# A nanobody against a Persicobacter N-acetyltransferase

The binder covers a patch of an N-acetyltransferase from Persicobacter where one face of a helix lies beside strand and loop residues. The helix offers nonpolar side chains and an arginine, while the neighboring surface carries both acidic and basic groups.

Target sequence: MMEKRKIEQIHPVLCHRIRQQVMWPDQPLSFVQLDQDEEGIHHGYYTEDKLVGVLSWFFEDGKAQFRKFAVLPEFQSKGIGTELLTYGLDEMRRLSVKQVWCNARIEKSDFYTRFGLERTTERFQRKGKEYVIMRMNLT

Starting nanobody (VHH): QVQLQESGGGLVQAGGSLRLSCAASGSISDDDIMGWYRQAPGKQREFVAISDGGNGKYAGSVKGRFTISRDNAKNTVYLQMNSLEPEDTAVYYCNVFNDLRNYWGQGTQVTVSA

Predicted starting complex, target first:
Amino acid sequence: MMEKRKIEQIHPVLCHRIRQQVMWPDQPLSFVQLDQDEEGIHHGYYTEDKLVGVLSWFFEDGKAQFRKFAVLPEFQSKGIGTELLTYGLDEMRRLSVKQVWCNARIEKSDFYTRFGLERTTERFQRKGKEYVIMRMNLT
Amino acid sequence: QVQLQESGGGLVQAGGSLRLSCAASGSISDDDIMGWYRQAPGKQREFVAISDGGNGKYAGSVKGRFTISRDNAKNTVYLQMNSLEPEDTAVYYCNVFNDLRNYWGQGTQVTVSA
Repeated sequence: MMEKRKIEQIHPVLCHRIRQQVMWPDQPLSFVQLDQDEEGIHHGYYTEDKLVGVLSWFFEDGKAQFRKFAVLPEFQSKGIGTELLTYGLDEMRRLSVKQVWCNARIEKSDFYTRFGLERTTERFQRKGKEYVIMRMNLT
Repeated sequence: QVQLQESGGGLVQAGGSLRLSCAASGSISDDDIMGWYRQAPGKQREFVAISDGGNGKYAGSVKGRFTISRDNAKNTVYLQMNSLEPEDTAVYYCNVFNDLRNYWGQGTQVTVSA
């Protein structure tokens, strides 16, 4: 009947559309595509059948990296990011992932500490933005 | 708003072929993603195929057997299903992803007998 909010696994082609709109609106879709997209797990947050947030997970050596965490601006600060990352972390625990990590934008890194991720000393710049690597052991 | 009408379902013997069609009306652009999902009894709806800018992407279980195609002039997407197996039995749903929203058809039944 009424579908208010849900999170589900989605095809990466849908992620590209929201990645572009939120992160790189002046770039072509190819700019937001990742080589590993076909091998990743991608989560979409829907409200009223509208895709309003995404997060992607990639796996190597028992670790999972999350990337391309984007929520539409008009839906930010409403807990959607928290729900989406919480859902994803629960899925990583179910899959017996040993460590999660991300390249966090410096100005947004405090958000991830609330989930138990810790900043490392490794920092870098990419496409005009500054990042810190953050990690959390699940086991 | 987008309205979708599927057709082409039916009963077929294993090894046979069917072609599904889905006509879309309403506010549709050539850049919208059109595709097919299916739901077998007692299971969740699952991804089958999508067409994005003429590029087809497929679920692993149907690769090499199913082909998606799109006629932008008619706003119609097709699913050619070859080498059908009993496990392909499901209601097949047309999907359009437009302006970050999913739109769904009512579904068409495909039944594959052994």

Residues are numbered sequentially along each chain, not by an antibody scheme. The structures, like the effect of each substitution, are inferred by computation rather than measured.

On the target, Val13, Leu14, Arg17 and Ile18 lie in the helix, His11, Asp49 and Leu72 in loops, and Glu8, Tyr46, Lys50 and Leu51 in strands. Each mutant is built on the current lead, initially the starting nanobody, and compared with it.

## The helix face and its borders

Threonine in place of Ile50, in the binder's CDR2, is predicted to bind more weakly. Isoleucine packs against the target's His11 and Val13, whereas the smaller, more polar threonine only grazes Val13. The binder shifts and CDR3 loses contacts too, including a backbone hydrogen bond to the target's Asp49. Packing at position 50 may therefore help position the whole binder.

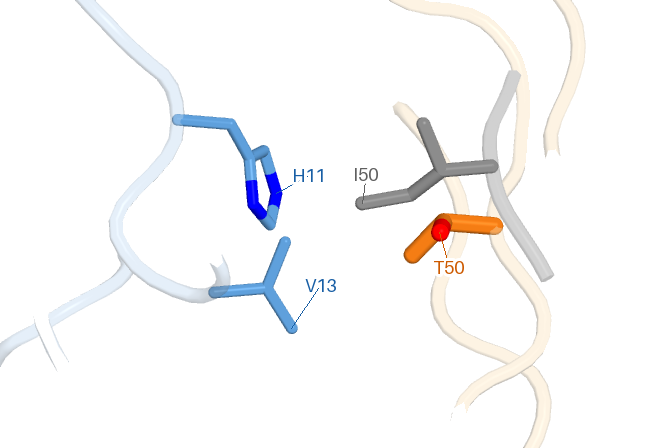
Threonine in place of Ile50 near the target's His11 and Val13, with the old side chain gray, the new one orange and target residues blue. Only one of the repeated predictions is pictured each time, with dashes for its possible hydrogen bonds; some don't hold up in repeat predictions, and the text doesn't count them.

With valine in place of Ile33 in CDR1 and tyrosine in place of Phe97 in CDR3, the modelled interaction gets much weaker. Ile33 rests on the target's Val13 and Arg17, and Phe97 on Leu14, Arg17 and Leu51. The mutant cannot be placed reliably. Either the lost carbon or a hydroxyl among nonpolar groups could be responsible.

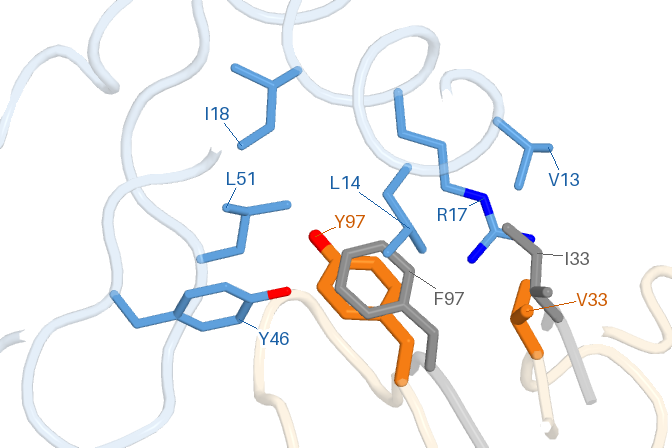
Tyrosine in place of Phe97 and valine in place of Ile33, with the target's Val13, Leu14, Arg17 and Leu51.

Isoleucine in place of Leu100, in CDR3, is strongly disfavored by the calculation. Leucine packs against the target's Arg17, Ile18 and Leu72, and its backbone hydrogen-bonds to that of Leu51. The isomer yields no dependable binding geometry. Since the two are equally large and similarly hydrophobic, shape is the likely cause: isoleucine branches nearer the backbone.

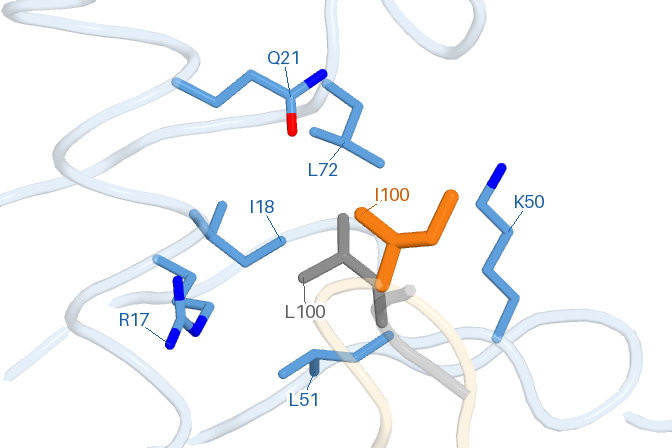
Isoleucine in place of Leu100, with target residues including Arg17, Ile18, Leu51 and Leu72.

Glycine in place of the binder's Arg101, also in CDR3, is predicted to bind far more weakly. Arginine lies along the target's Asp49 and Lys50 and hydrogen-bonds to the backbone of Glu48, although its positive charge sits close to that of Lys50. With glycine, the binder's placement becomes uncertain. Removing the side chain probably sacrifices packing and loosens the loop, outweighing any relief of repulsion.

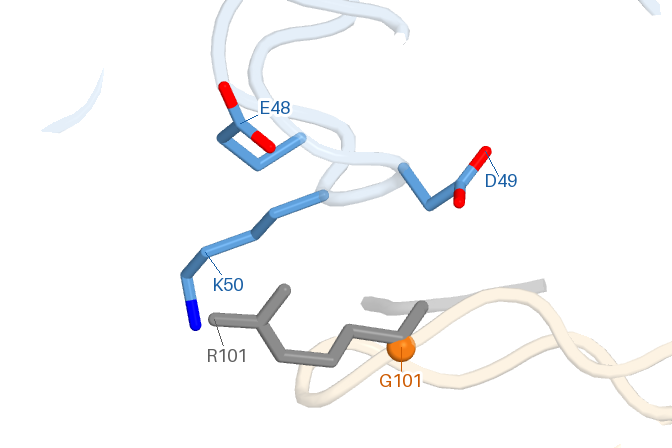
Glycine in place of Arg101, laid onto the earlier design's pose, beside the target's Glu48, Asp49 and Lys50.

The calculation strongly disfavors leucine in place of the binder's Phe97. The ring spans the target's helix, at Leu14 and Arg17, and its strand, at Leu51. Leucine gives no trustworthy complex, perhaps because it is too small to bridge them.

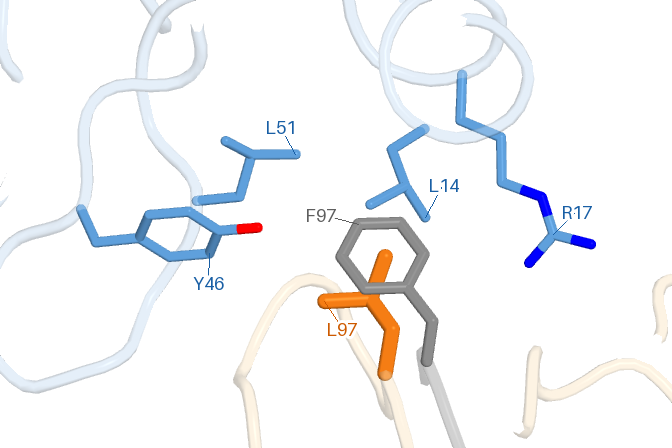
Leucine in place of Phe97, with the target's Leu14, Arg17, Tyr46 and Leu51.

Serine in place of the binder's Ile50 makes the modelled interaction much weaker. No clear docking arrangement replaces the isoleucine's packing on the target's His11 and Val13. Serine has even less nonpolar surface than threonine, which may explain the larger loss.

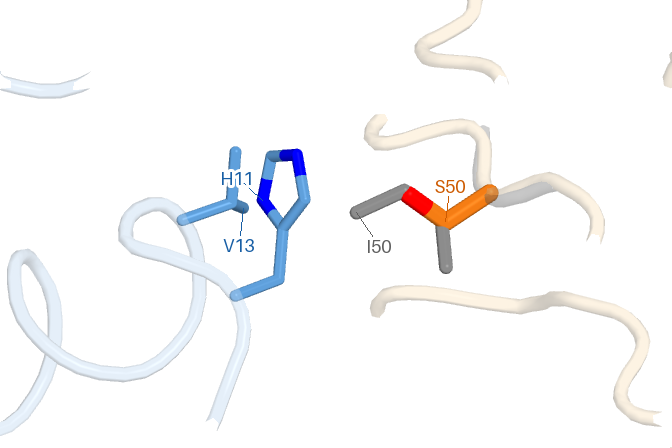
Serine in place of Ile50, laid onto the earlier design's pose, near the target's His11 and Val13.

A mutant with tyrosine in place of Ile50 and asparagine in place of Asp99, in CDR3, is disfavored by the calculation. Tyrosine still packs on the target's His11 and Val13, while position 99 gives up a marginal contact with Lys50. The binder's Asp52 loses its packing on Val13 and its salt bridge to Arg17, and Leu100 trades contact with Arg17 for Lys50. The bulky ring may displace its neighbors, but this mutant cannot separate the two substitutions.

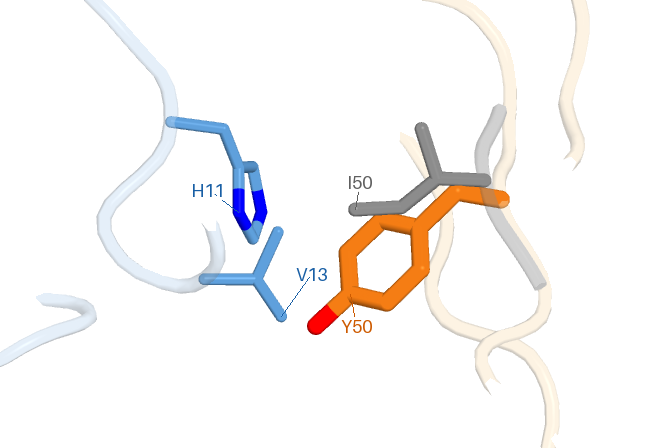
Tyrosine in place of Ile50, with the target's His11 and Val13.

With methionine in place of the binder's Phe97, predicted binding is far weaker. The ring's contacts with the target's Leu14, Arg17 and Leu51 give way to an unresolved placement. Methionine is long and nonpolar, but its flexible chain apparently cannot stand in for a rigid, flat surface.

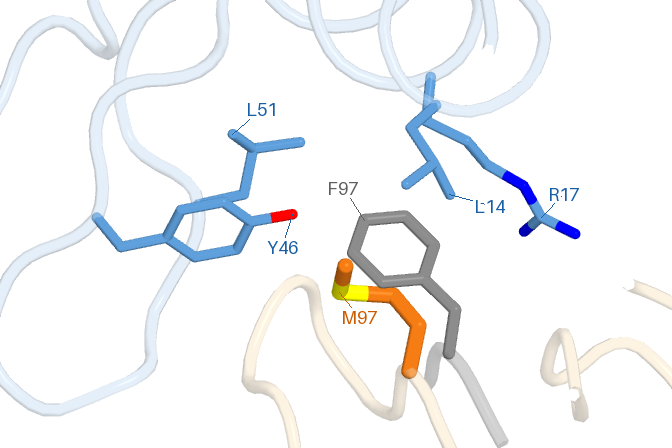
Methionine in place of Phe97, with the target's Leu14, Arg17, Tyr46 and Leu51.

## CDR1 and CDR3 along the helix and strands

Tyrosine in place of Asp31, in CDR1, together with valine in place of Arg101, is favored by the calculation, and this mutant becomes the current lead. Tyr31 keeps the backbone hydrogen bond to the target's Arg17 and adds packing on Arg17 and Leu29. Val101 gives up the hydrogen bond to Glu48 but still lies against Asp49 and Lys50, without a competing positive charge. The binder's Asp52 loses its salt bridge to Arg17. Added packing, reduced repulsion or both could account for the gain.

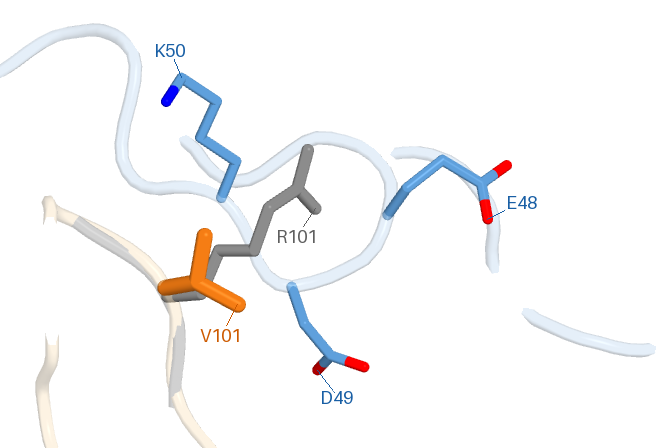
Valine in place of Arg101, with the target's Glu48, Asp49 and Lys50.

The modelled interaction weakens sharply with tyrosine in place of the binder's new Val101. Valine packs on the target's Asp49 and Lys50, but the tyrosine mutant finds no convincing fit. Length alone is an unlikely cause, since arginine is accommodated here; a broad, rigid ring may be harder to house.

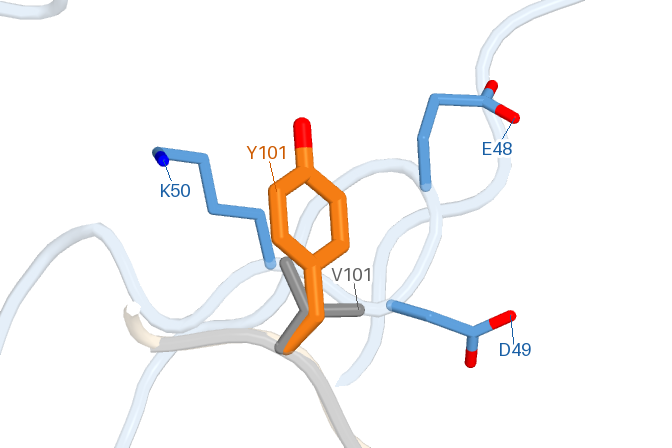
Tyrosine in place of Val101, with the target's Glu48, Asp49 and Lys50.

Isoleucine in place of the binder's Phe97 is predicted to bind much more weakly. Where phenylalanine covers the target's Leu14, Arg17 and Leu51, isoleucine leaves the complex poorly defined. Hydrophobicity alone again seems insufficient.

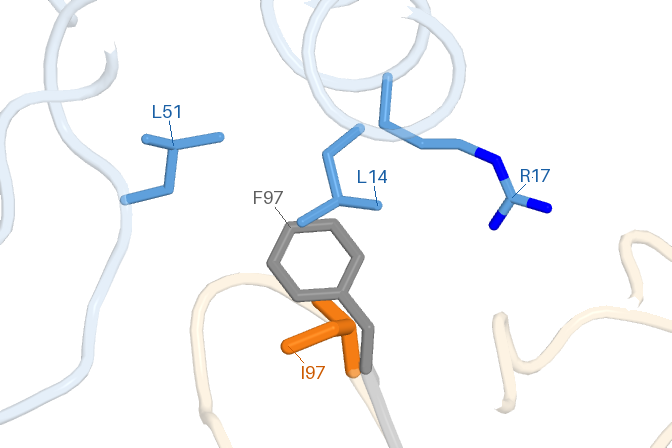
Isoleucine in place of Phe97, laid onto the earlier design's pose, with the target's Leu14, Arg17 and Leu51.

Leucine in place of Phe97, now in the lead carrying Tyr31 and Val101, is again strongly disfavored by the calculation. Without the ring against the target's Leu14, Arg17 and Leu51, no reliable placement emerges. The gains elsewhere do not appear to compensate.

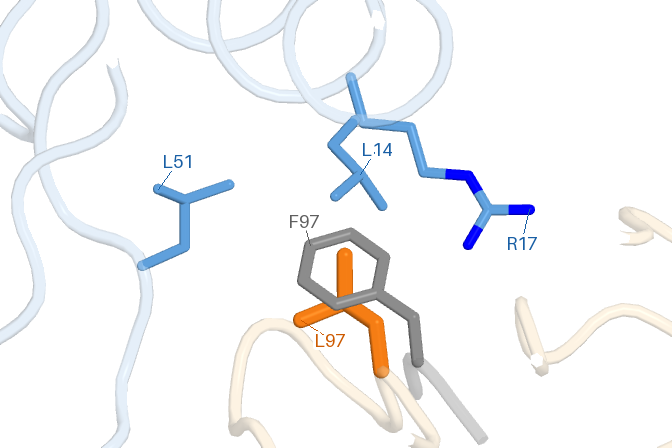
Leucine in place of Phe97, with the target's Leu14, Arg17 and Leu51.

Combining phenylalanine in place of Tyr31 with serine in place of Asn102, in CDR3, weakens the modelled interaction. Both positions keep their backbone hydrogen bonds, to the target's Arg17 and Asp49 respectively. However, Phe31 lacks tyrosine's packing on Arg17 and Leu29, and the shorter Ser102 lacks asparagine's hydrogen bond to Tyr46. The binder's Val101 also loses contact with Asp49, while Ile33 gains Leu14. Either substitution could be behind the decline.

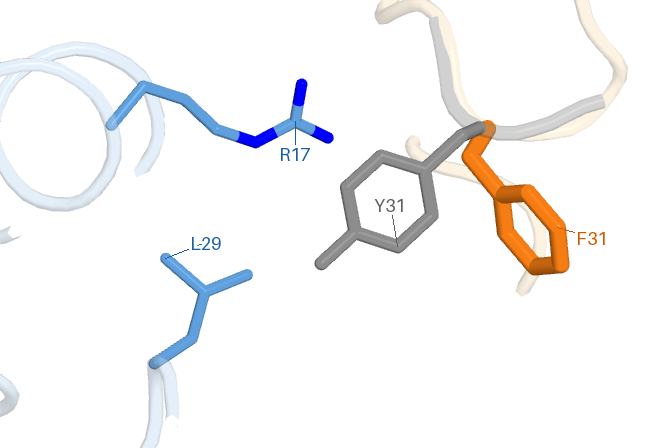
Phenylalanine in place of Tyr31, with the target's Arg17 and Leu29.

## Around the target's His11 and Asp49

Tyrosine in place of Lys57, in CDR2, is predicted to bind more tightly and is carried forward. Lysine forms a salt bridge with the target's Glu38 in the starting design, but in the current lead it only packs on His11 and Val13. Tyrosine touches the same pair, and its ring may cover them better than a flexible, charged chain. Elsewhere, the binder's Ile33 gains contact with Leu14, Tyr31 loses its packing on Arg17 and Leu29, and Ile50 slips off Val13, so the contacts alone do not settle the cause.

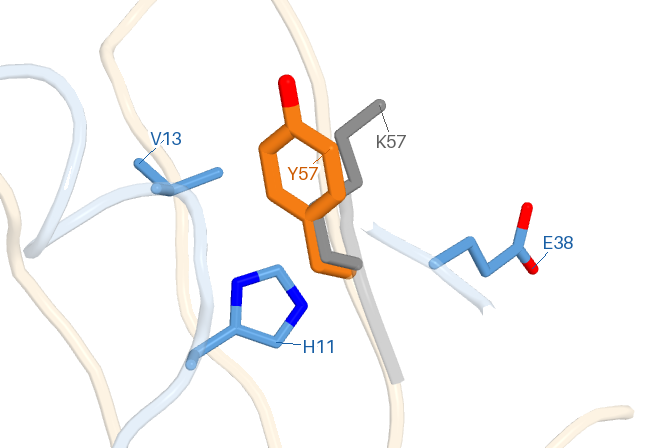
Tyrosine in place of Lys57, with the target's His11, Val13 and Glu38.

Isoleucine in place of the binder's Val101 leaves predicted binding essentially unchanged, and valine stays. Both pack on the target's Asp49 and Lys50. The extra carbon seems to be tolerated without adding anything useful.

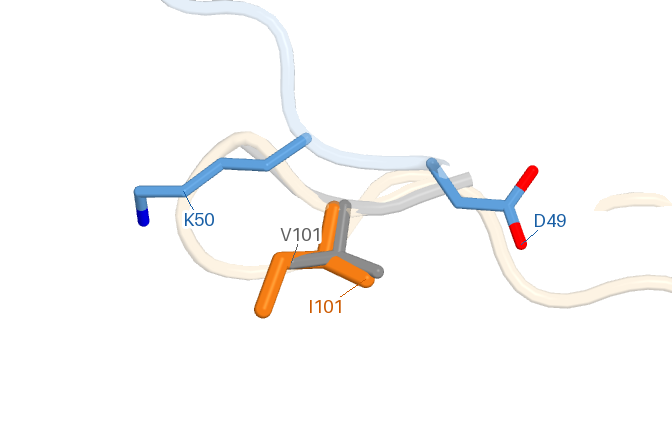
Isoleucine in place of Val101, with the target's Asp49 and Lys50.

With arginine in place of the binder's Asn102, the modelled interaction gets stronger, giving a new lead. The asparagine's hydrogen bond to the target's Tyr46 is lost, but the backbone bond to Asp49 remains. Arginine packs on Tyr46 and Asp49 and forms salt bridges with Glu8 and Asp49, which probably explains the gain. Neighboring positions thus meet different surroundings: arginine at 101 lies near a lysine, whereas at 102 it reaches two carboxylates.

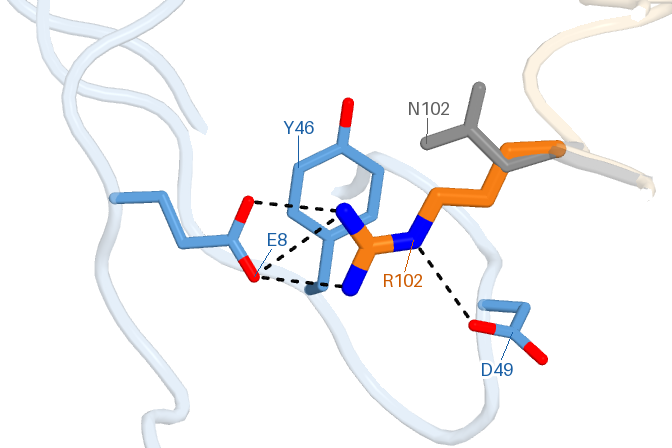
Arginine in place of Asn102, with the target's Glu8, Tyr46 and Asp49.

The calculation is about indifferent to asparagine in place of the binder's Asp99, so aspartate is kept. Either residue only brushes the target's Lys50, and the charge seems to matter little. This suggests that tyrosine at position 50 caused the earlier loss when the two were paired, although the background differs.

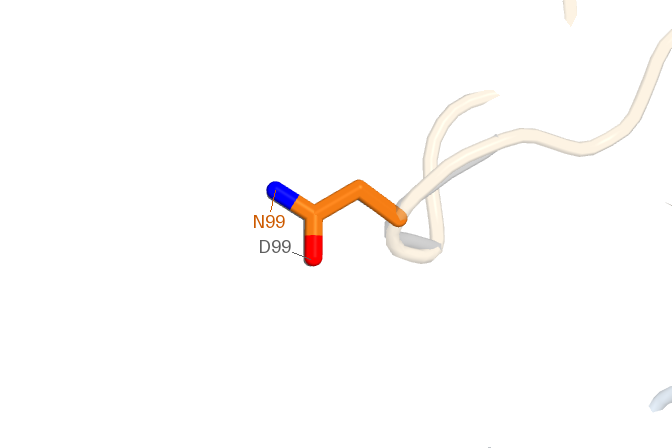
Asparagine in place of Asp99, with no target residue close enough to be drawn.

Aspartate in place of the binder's Ile50 is predicted to bind far more weakly. Isoleucine packs on the target's His11 and Val13 in the current lead, whereas the mutant has no credible bound position. A short, charged side chain probably both loses that packing and pays to shed its water.

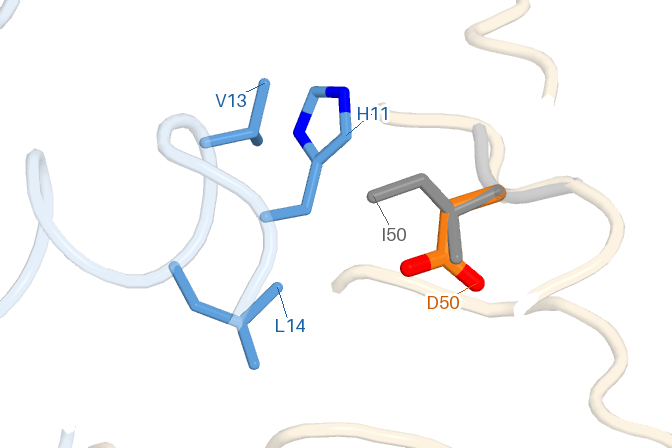
Aspartate in place of Ile50, laid onto the earlier design's pose, with the target's His11, Val13 and Leu14.

## The whole interface

The best design overall carries tyrosine in place of Asp31, tyrosine in place of Lys57, valine in place of Arg101 and arginine in place of Asn102. It is predicted to bind much more tightly than the starting nanobody, with a confidently modelled interface.

Final sequence: QVQLQESGGGLVQAGGSLRLSCAASGSISDYDIMGWYRQAPGKQREFVAISDGGNGYYAGSVKGRFTISRDNAKNTVYLQMNSLEPEDTAVYYCNVFNDLVRYWGQGTQVTVSA

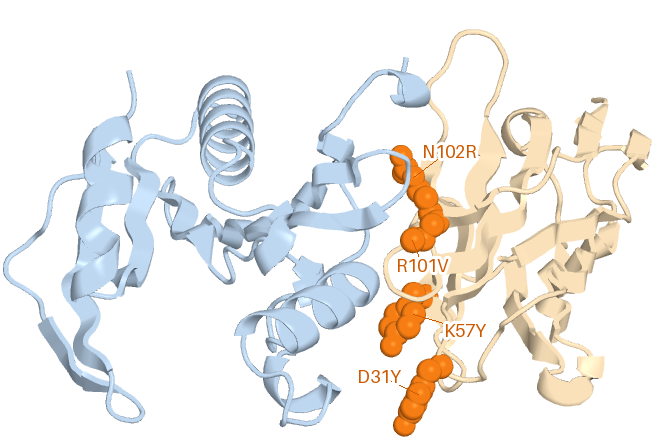
The final complex, with the target pale blue, the binder pale orange and the side chains that differ from the start as orange spheres.

The predictions favor a closely fitted nonpolar center: phenylalanine at binder position 97 against the target's Leu14, Arg17 and Leu51, and leucine at 100 against Arg17, Ile18 and Leu72. Around the target's His11 and Val13, they favor isoleucine at 50 and tyrosine at 57. The binder's Ile33, framework Phe47 and Tyr31 also touch this region or the adjoining helix, though none is tested alone.

Along the target's Asp49 and Lys50, the predictions favor valine or isoleucine at 101, followed by arginine at 102 to reach Glu8 and Asp49. Position 99 accepts aspartate or asparagine. They argue against aliphatic replacements at 97, isoleucine at 100, glycine or tyrosine at 101, and small polar, acidic or probably bulky aromatic side chains at 50.